The starting design was a 64-residue minibinder against adenosylmethionine decarboxylase from Thermodesulfobacteriota.

Target sequence: MAVMAPVCQVEKLPTQEAHTAPSCYISTHLLIEMWHSPFHLLADAGKVELALEYAGGKDKGGEVVSYQFNPYGVSAKATFPESHIFIHTWPENGYAAIDVFASDEKEAYQVFERLKEAFQPQYVHALEMKRGQLVELEET

Starting design: MVIVTLYPEGDKIMVEVRVYDDNDISDDGLEDYTIYEAEDYEEALEIARKIIREQFRRFLRKRR

In silico complex, binder last:
Amino acid sequence: MAVMAPVCQVEKLPTQEAHTAPSCYISTHLLIEMWHSPFHLLADAGKVELALEYAGGKDKGGEVVSYQFNPYGVSAKATFPESHIFIHTWPENGYAAIDVFASDEKEAYQVFERLKEAFQPQYVHALEMKRGQLVELEET
Amino acid sequence: MVIVTLYPEGDKIMVEVRVYDDNDISDDGLEDYTIYEAEDYEEALEIARKIIREQFRRFLRKRR
Repeated sequence: MAVMAPVCQVEKLPTQEAHTAPSCYISTHLLIEMWHSPFHLLADAGKVELALEYAGGKDKGGEVVSYQFNPYGVSAKATFPESHIFIHTWPENGYAAIDVFASDEKEAYQVFERLKEAFQPQYVHALEMKRGQLVELEET
Repeated sequence: MVIVTLYPEGDKIMVEVRVYDDNDISDDGLEDYTIYEAEDYEEALEIARKIIREQFRRFLRKRR
């Protein structure tokens, strides 16, 4: 059974039975490694910036800041209303280290998909952290 | 591709492992799905690290 459809609701739960309720999370963080991407997609800050704008979603009104390493390589981040992307590339190894944070799991994975499209890696792995579990959160 | 998700469940840390054929994360690409239980985050991270290393080794063998 594939579990990719998080039906998550934030409700006022009866407190003592929260441990049996489905967990709900405020945000998702993906720590992604992409290996064997073509050199030219990782080397230039302009191309990386365009990739981050694409990944974050057209019409999202994001802001992208980058730094171009000499002779090649990029450190960049893109900030959107409910997500961000942080990337560091090593074009000589075809490698990129990427952080994707989003307030919605579906958005985080959409960003992830677009990043794969943009950087064309041959191998990818990710560590996912679900963050902000809402079950039994009390103000005390 | 492999995605490892860590999340707490009761007094355990769950390690959800999804393995996809190539880099296709659609349901059609899902090759394997396993959940491990760990007593704490130290154990959970060890499981995750071991799985990620194994999947990378499999990728390298397939490419050659």

The binder's first strand lay alongside a target strand, with V2, V4 and L6 making backbone hydrogen bonds to target A126 and E128. Its helix rested I52, F56 and F59 on a patch formed by target W35, Q122, Y123 and H125. Binder R18, on the second strand, formed a salt bridge with target E128, while loop residues N23 and I25 reached a target helix.

All structures and binding outcomes here were computed rather than measured. Each step changed binder residues in the working design, meaning the best design up to that point.

## Step 1: V4->M

What V4->M did, basically, was reduce predicted binding. Valine had packed against target L127 in the middle of the strand pairing. The variant could not be placed reliably, so its contacts were unknown, but β-branched valine may have supported the strand better than flexible methionine. The starting design stayed.

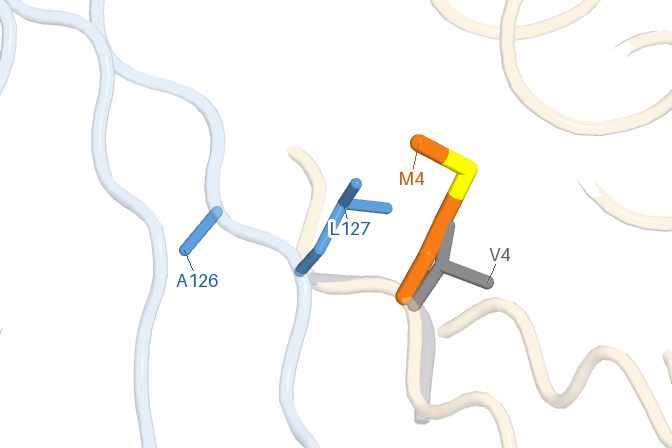
V4->M beside target A126 and L127, with the old side chain gray, the new one orange and target residues blue. Here and below, any dashes link polar atoms that lie close in one sampled model; the text goes by what most predictions agree on, which may be fewer bonds.

## Step 2: F59->L

Should F59->L be made, the prediction ran, recognition of the target would deteriorate. The helix's phenylalanine had rested on target Q122 and Y123. No dependable arrangement emerged for the variant, though the smaller leucine plausibly covered that surface less well. F59 was kept.

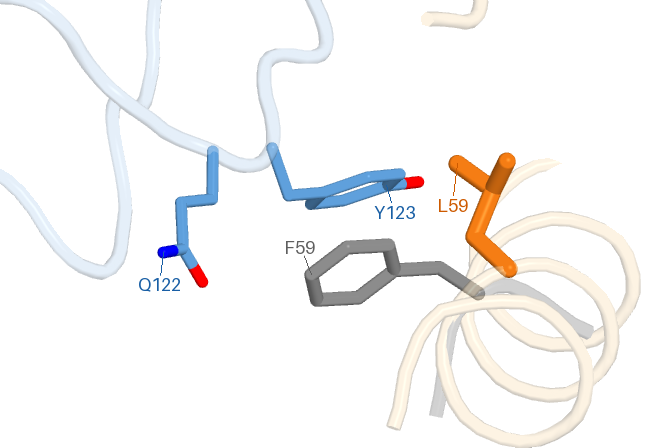
F59->L near target Q122 and Y123, with the variant laid onto the earlier design's pose.

## Step 3: I52->L

Under I52->L, predicted binding was better. Both side chains packed from the helix onto target H125, so the contacts did not explain the gain. Leucine generally suits helices better than isoleucine, which may have helped. L52 entered the working design.

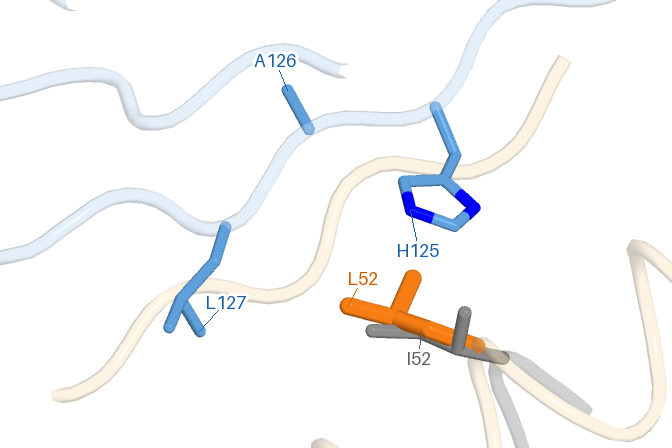
I52->L with target H125, A126 and L127.

## Step 4: R18->L + N23->D + I25->R

The modeling suggested that R18->L + N23->D + I25->R loosened binding relative to the working design. Binder R18 had bonded to target Y109 and E128, while at this stage N23 had no stable contact and I25 only grazed target K116. Leucine could not replace arginine's polar bonds, but with simultaneous changes and an uncertain placement, the cause remained open. None was kept.

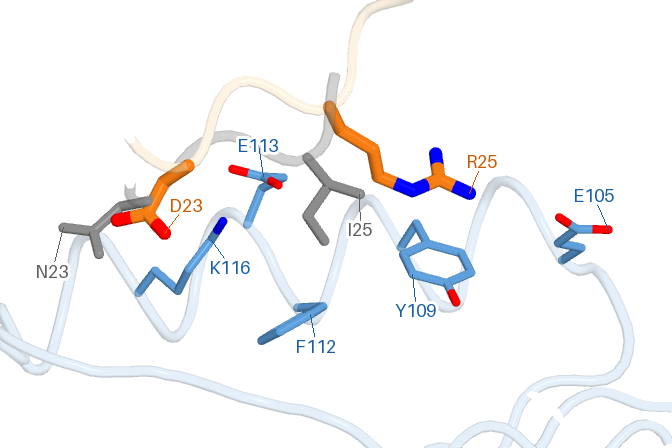
I25->R and N23->D near target Y109, F112, E113 and K116.

## Step 5: D24->E

The D24->E variant's affinity was estimated to be higher than that of the working design. Aspartate had made no lasting contact, and glutamate sat near target E113, a like charge that would ordinarily repel it. However, neighboring binder N23 gained hydrogen bonds to the backbone of target P121 and Q122, plus packing on V124. The benefit may therefore have come from a better-seated loop. E24 was carried forward.

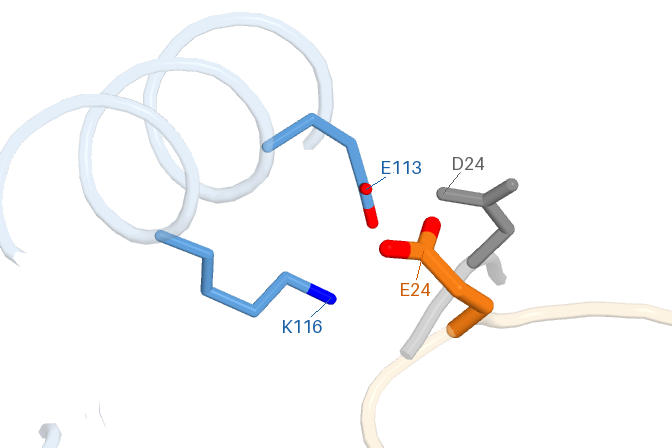
D24->E with target E113 and K116.

## Step 6: V4->R + E24->D + F59->I

All told, the V4->R + E24->D + F59->I variant was predicted to bind far more weakly, and its position on the target was unresolved. It put a charge where valine had met target L127, reversed the previous step, and removed the ring that had covered target H36, Q122 and Y123. Any of these could have contributed, and all were discarded.

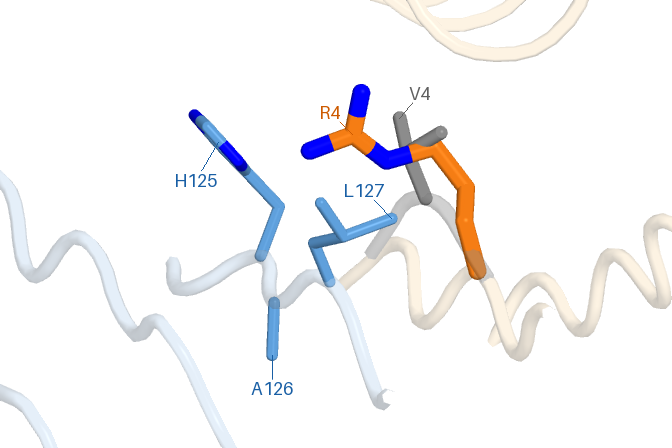
V4->R near target H125, A126 and L127.

## Step 7: V4->K + L6->R + I25->V

What V4->K + L6->R + I25->V did was sharply reduce computed binding. Binder V4 and L6 had both packed against target L127, and I25 against target Y109. No trustworthy complex emerged. Placing positive charges around a hydrophobic leucine was a plausible cause, although no change was isolated. The working design stood.

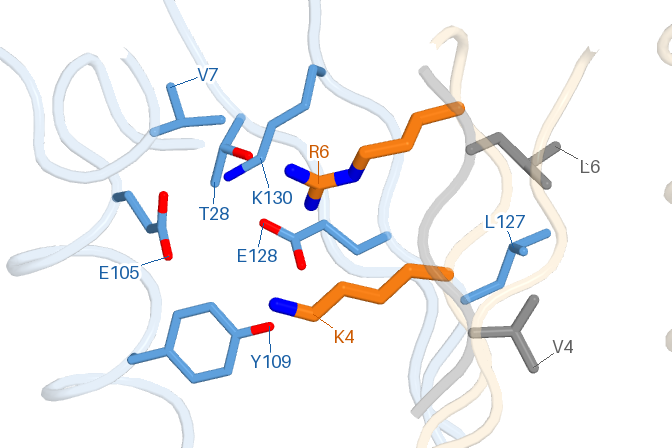
L6->R and V4->K near target L127, E128 and K130, with the variant laid onto the earlier design's pose.

## Step 8: I3->F

Should I3->F be made, recognition was expected to deteriorate greatly. On the first strand, isoleucine had touched target F112 and A126, and phenylalanine also reached L30, Y109 and E128. Yet binder N23 lost its hydrogen bond to target P121 and its packing on V124. The bulky ring may have won its contacts by displacing the loop, so touching more residues need not mean fitting better. I3 remained.

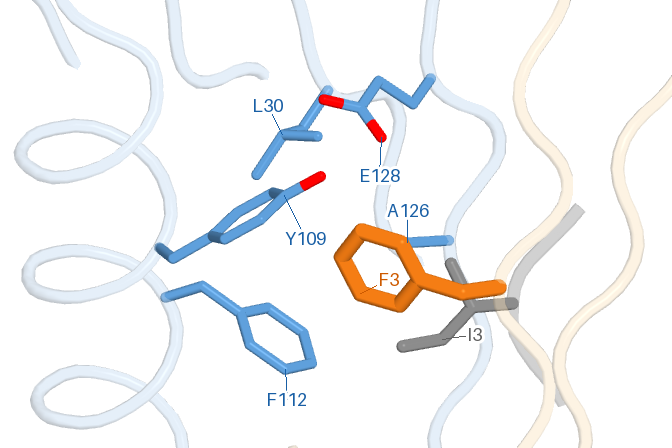
I3->F among target L30, Y109, F112, A126 and E128.

## Step 9: P8->E + N23->L + F56->H

Under P8->E + N23->L + F56->H, modeled binding was essentially unaffected. Binder E8 kept the backbone bond to target Y25 but no longer packed against it. Binder L23 traded hydrogen bonds to target P121 and Q122 for packing on P121, while H56 preserved the contacts with target W35 and Y123. Binder T5 also slipped off target K130. The changes may have been individually neutral or may have offset one another, and none was adopted.

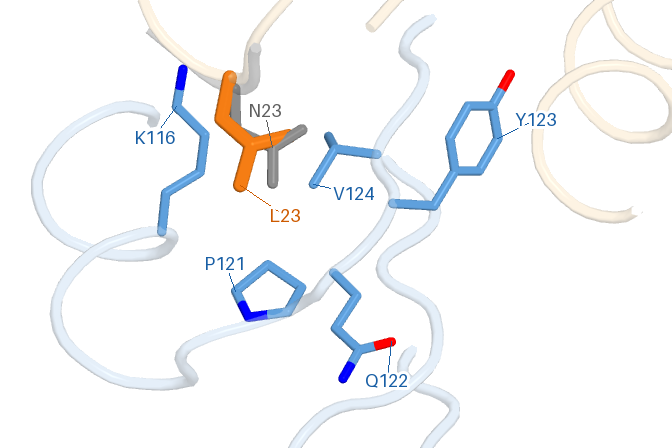
N23->L with target K116, P121, Q122 and V124.

## Step 10: F59->L

The modeled complex suggested that F59->L, now made in the updated working design, greatly loosened binding. Phenylalanine had spanned target H36, Q122 and Y123, whereas leucine reached only Y123. Binder F56 also lost its backbone bond to that tyrosine, and a new backbone bond from binder V2 to target V124 evidently did not compensate. The patch seemed to need a broad ring, and F59 stayed.

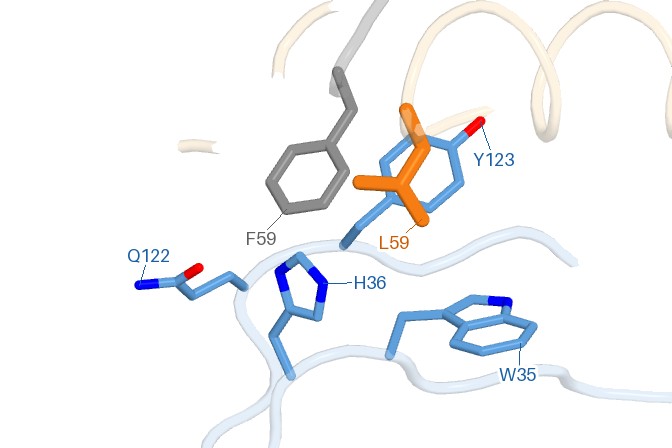
F59->L beside target W35, H36, Q122 and Y123.

## Step 11: P8->M

The P8->M variant's affinity was estimated to be lower than that of the working design. Methionine added a backbone bond to target Q133 but lost the packing on target Y25. Proline's rigid ring often sits well against aromatic side chains, and that fit may have mattered more. P8 was retained.

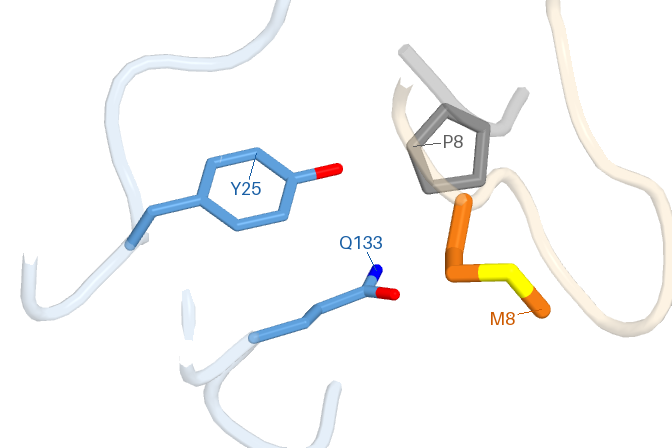
P8->M with target Y25 and Q133.

## Step 12: V4->M + L52->I + L60->Y

All told, the V4->M + L52->I + L60->Y variant bound far more weakly in the model. Binder Y60 packed against and hydrogen-bonded to target H36, which leucine had only brushed, and I52 still met target H125. However, binder M4 lost the packing on target L127, and binder P8 and F56 lost their backbone bonds to target Y25 and Y123, respectively. Steps 1 and 3 had already favored V4 and L52, so the tyrosine's own effect was unclear. The set was dropped.

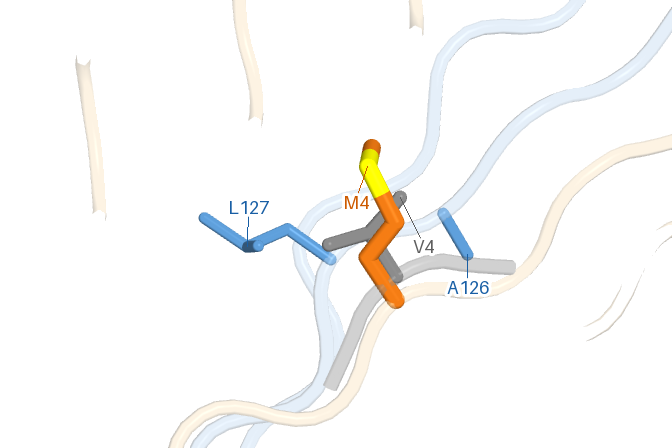
V4->M near target A126 and L127, with the old binder laid onto the new pose.

## Step 13: N23->D

What N23->D did, basically, was reduce predicted binding. The backbone bond to target K116 survived, but the bonds to target P121 and Q122 and the packing on V124 disappeared. Binder P8 also lost its packing. Asparagine's side chain can donate hydrogen bonds to backbone carbonyls and aspartate's cannot, which probably explained the local loss. N23 was kept.

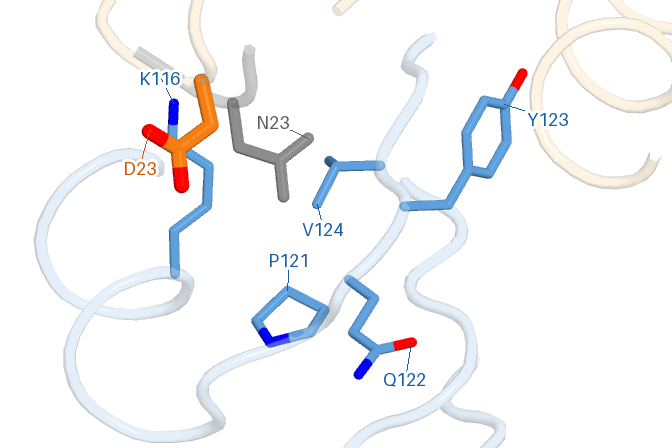
N23->D with target K116, P121, Q122 and V124.

## Step 14: V2->A

Should V2->A be made, recognition was predicted to improve. Alanine kept the backbone bond to target A126 and gave up the packing on target H125. The contacts offered no direct explanation, though a smaller side chain may have eased crowding where binder L52 also met that histidine. A2 joined the working design.

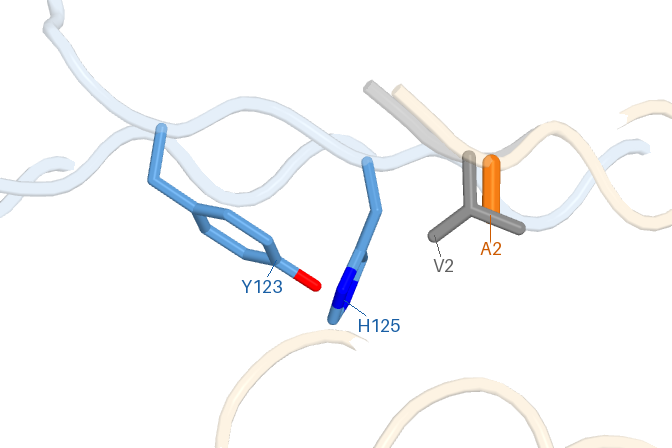
V2->A near target Y123 and H125.

## Step 15: D32->E + F56->H + R63->N

Under D32->E + F56->H + R63->N, computed binding was better. Binder position 32 had no persistent contact before or after, H56 kept phenylalanine's contacts, and N63 gave up arginine's hold on target H36 and Q122. The gains appeared on the third strand, where binder Y33 paired with and packed against target V10, and T34 met target P6. Nearby E32 may have helped seat that strand, but no single change could be credited. All three were carried forward.

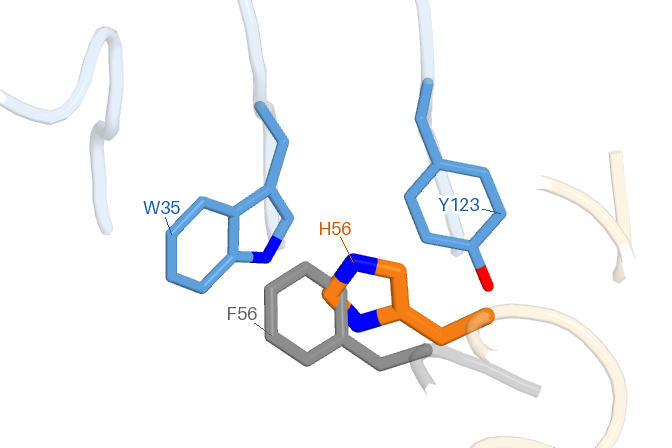
F56->H with target W35 and Y123.

## Step 16: F59->W

The modeled complex suggested that F59->W left binding about the same. Tryptophan covered target H36, Q122 and Y123 just as phenylalanine had, and binder L30 gained a contact with target P14. The larger ring seemed tolerated without clear benefit, so F59 remained.

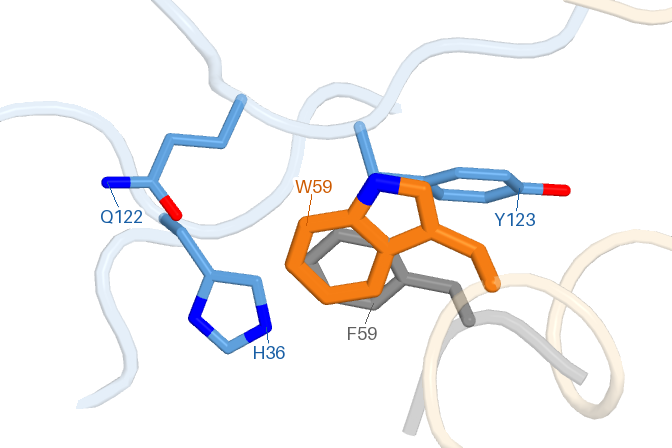
F59->W with target H36, Q122 and Y123.

## The final design

The best design came from step 15 and was predicted to bind far better than the start. It carried V2->A + D24->E + D32->E + I52->L + F56->H + R63->N.

Final sequence: MAIVTLYPEGDKIMVEVRVYDDNEISDDGLEEYTIYEAEDYEEALEIARKILREQHRRFLRKNR

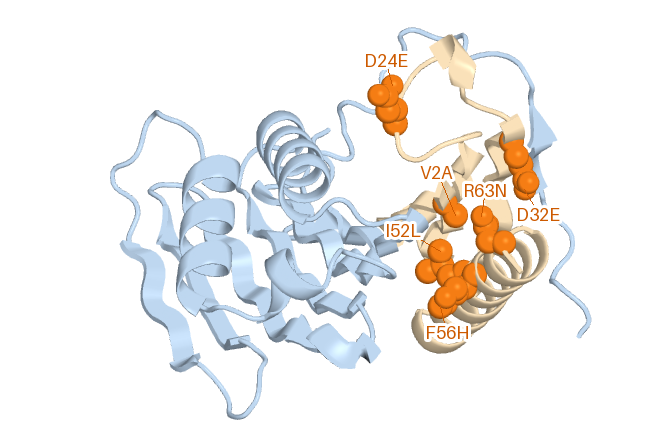
The whole final complex, with the target pale blue, the binder pale orange and side chains that differ from the start as orange spheres.

## What this target wanted

The predictions favored a binder whose first strand paired with target A126, E128 and K130, and whose third strand paired through Y33 and I35 with target V7, C8 and V10. Compact, nonpolar side chains suited the first strand: alanine at 2, isoleucine at 3, valine at 4 against target L127, and proline at 8 against target Y25. Binder R18 supplied a salt bridge to target E128, though it was never changed alone.

In the binder's loop, the predictions favored glutamate at 24 and asparagine at 23 over aspartate at either. On its helix they favored leucine at 52 and a broad aromatic ring at 59, while position 56 accepted phenylalanine or histidine against target W35 and Y123.

The changes to avoid, by these predictions, were extra bulk at binder position 3, methionine at 4 or 8, and an aliphatic side chain at 59. Positive charges facing target L127 also looked unfavorable, although they were tried only alongside other changes.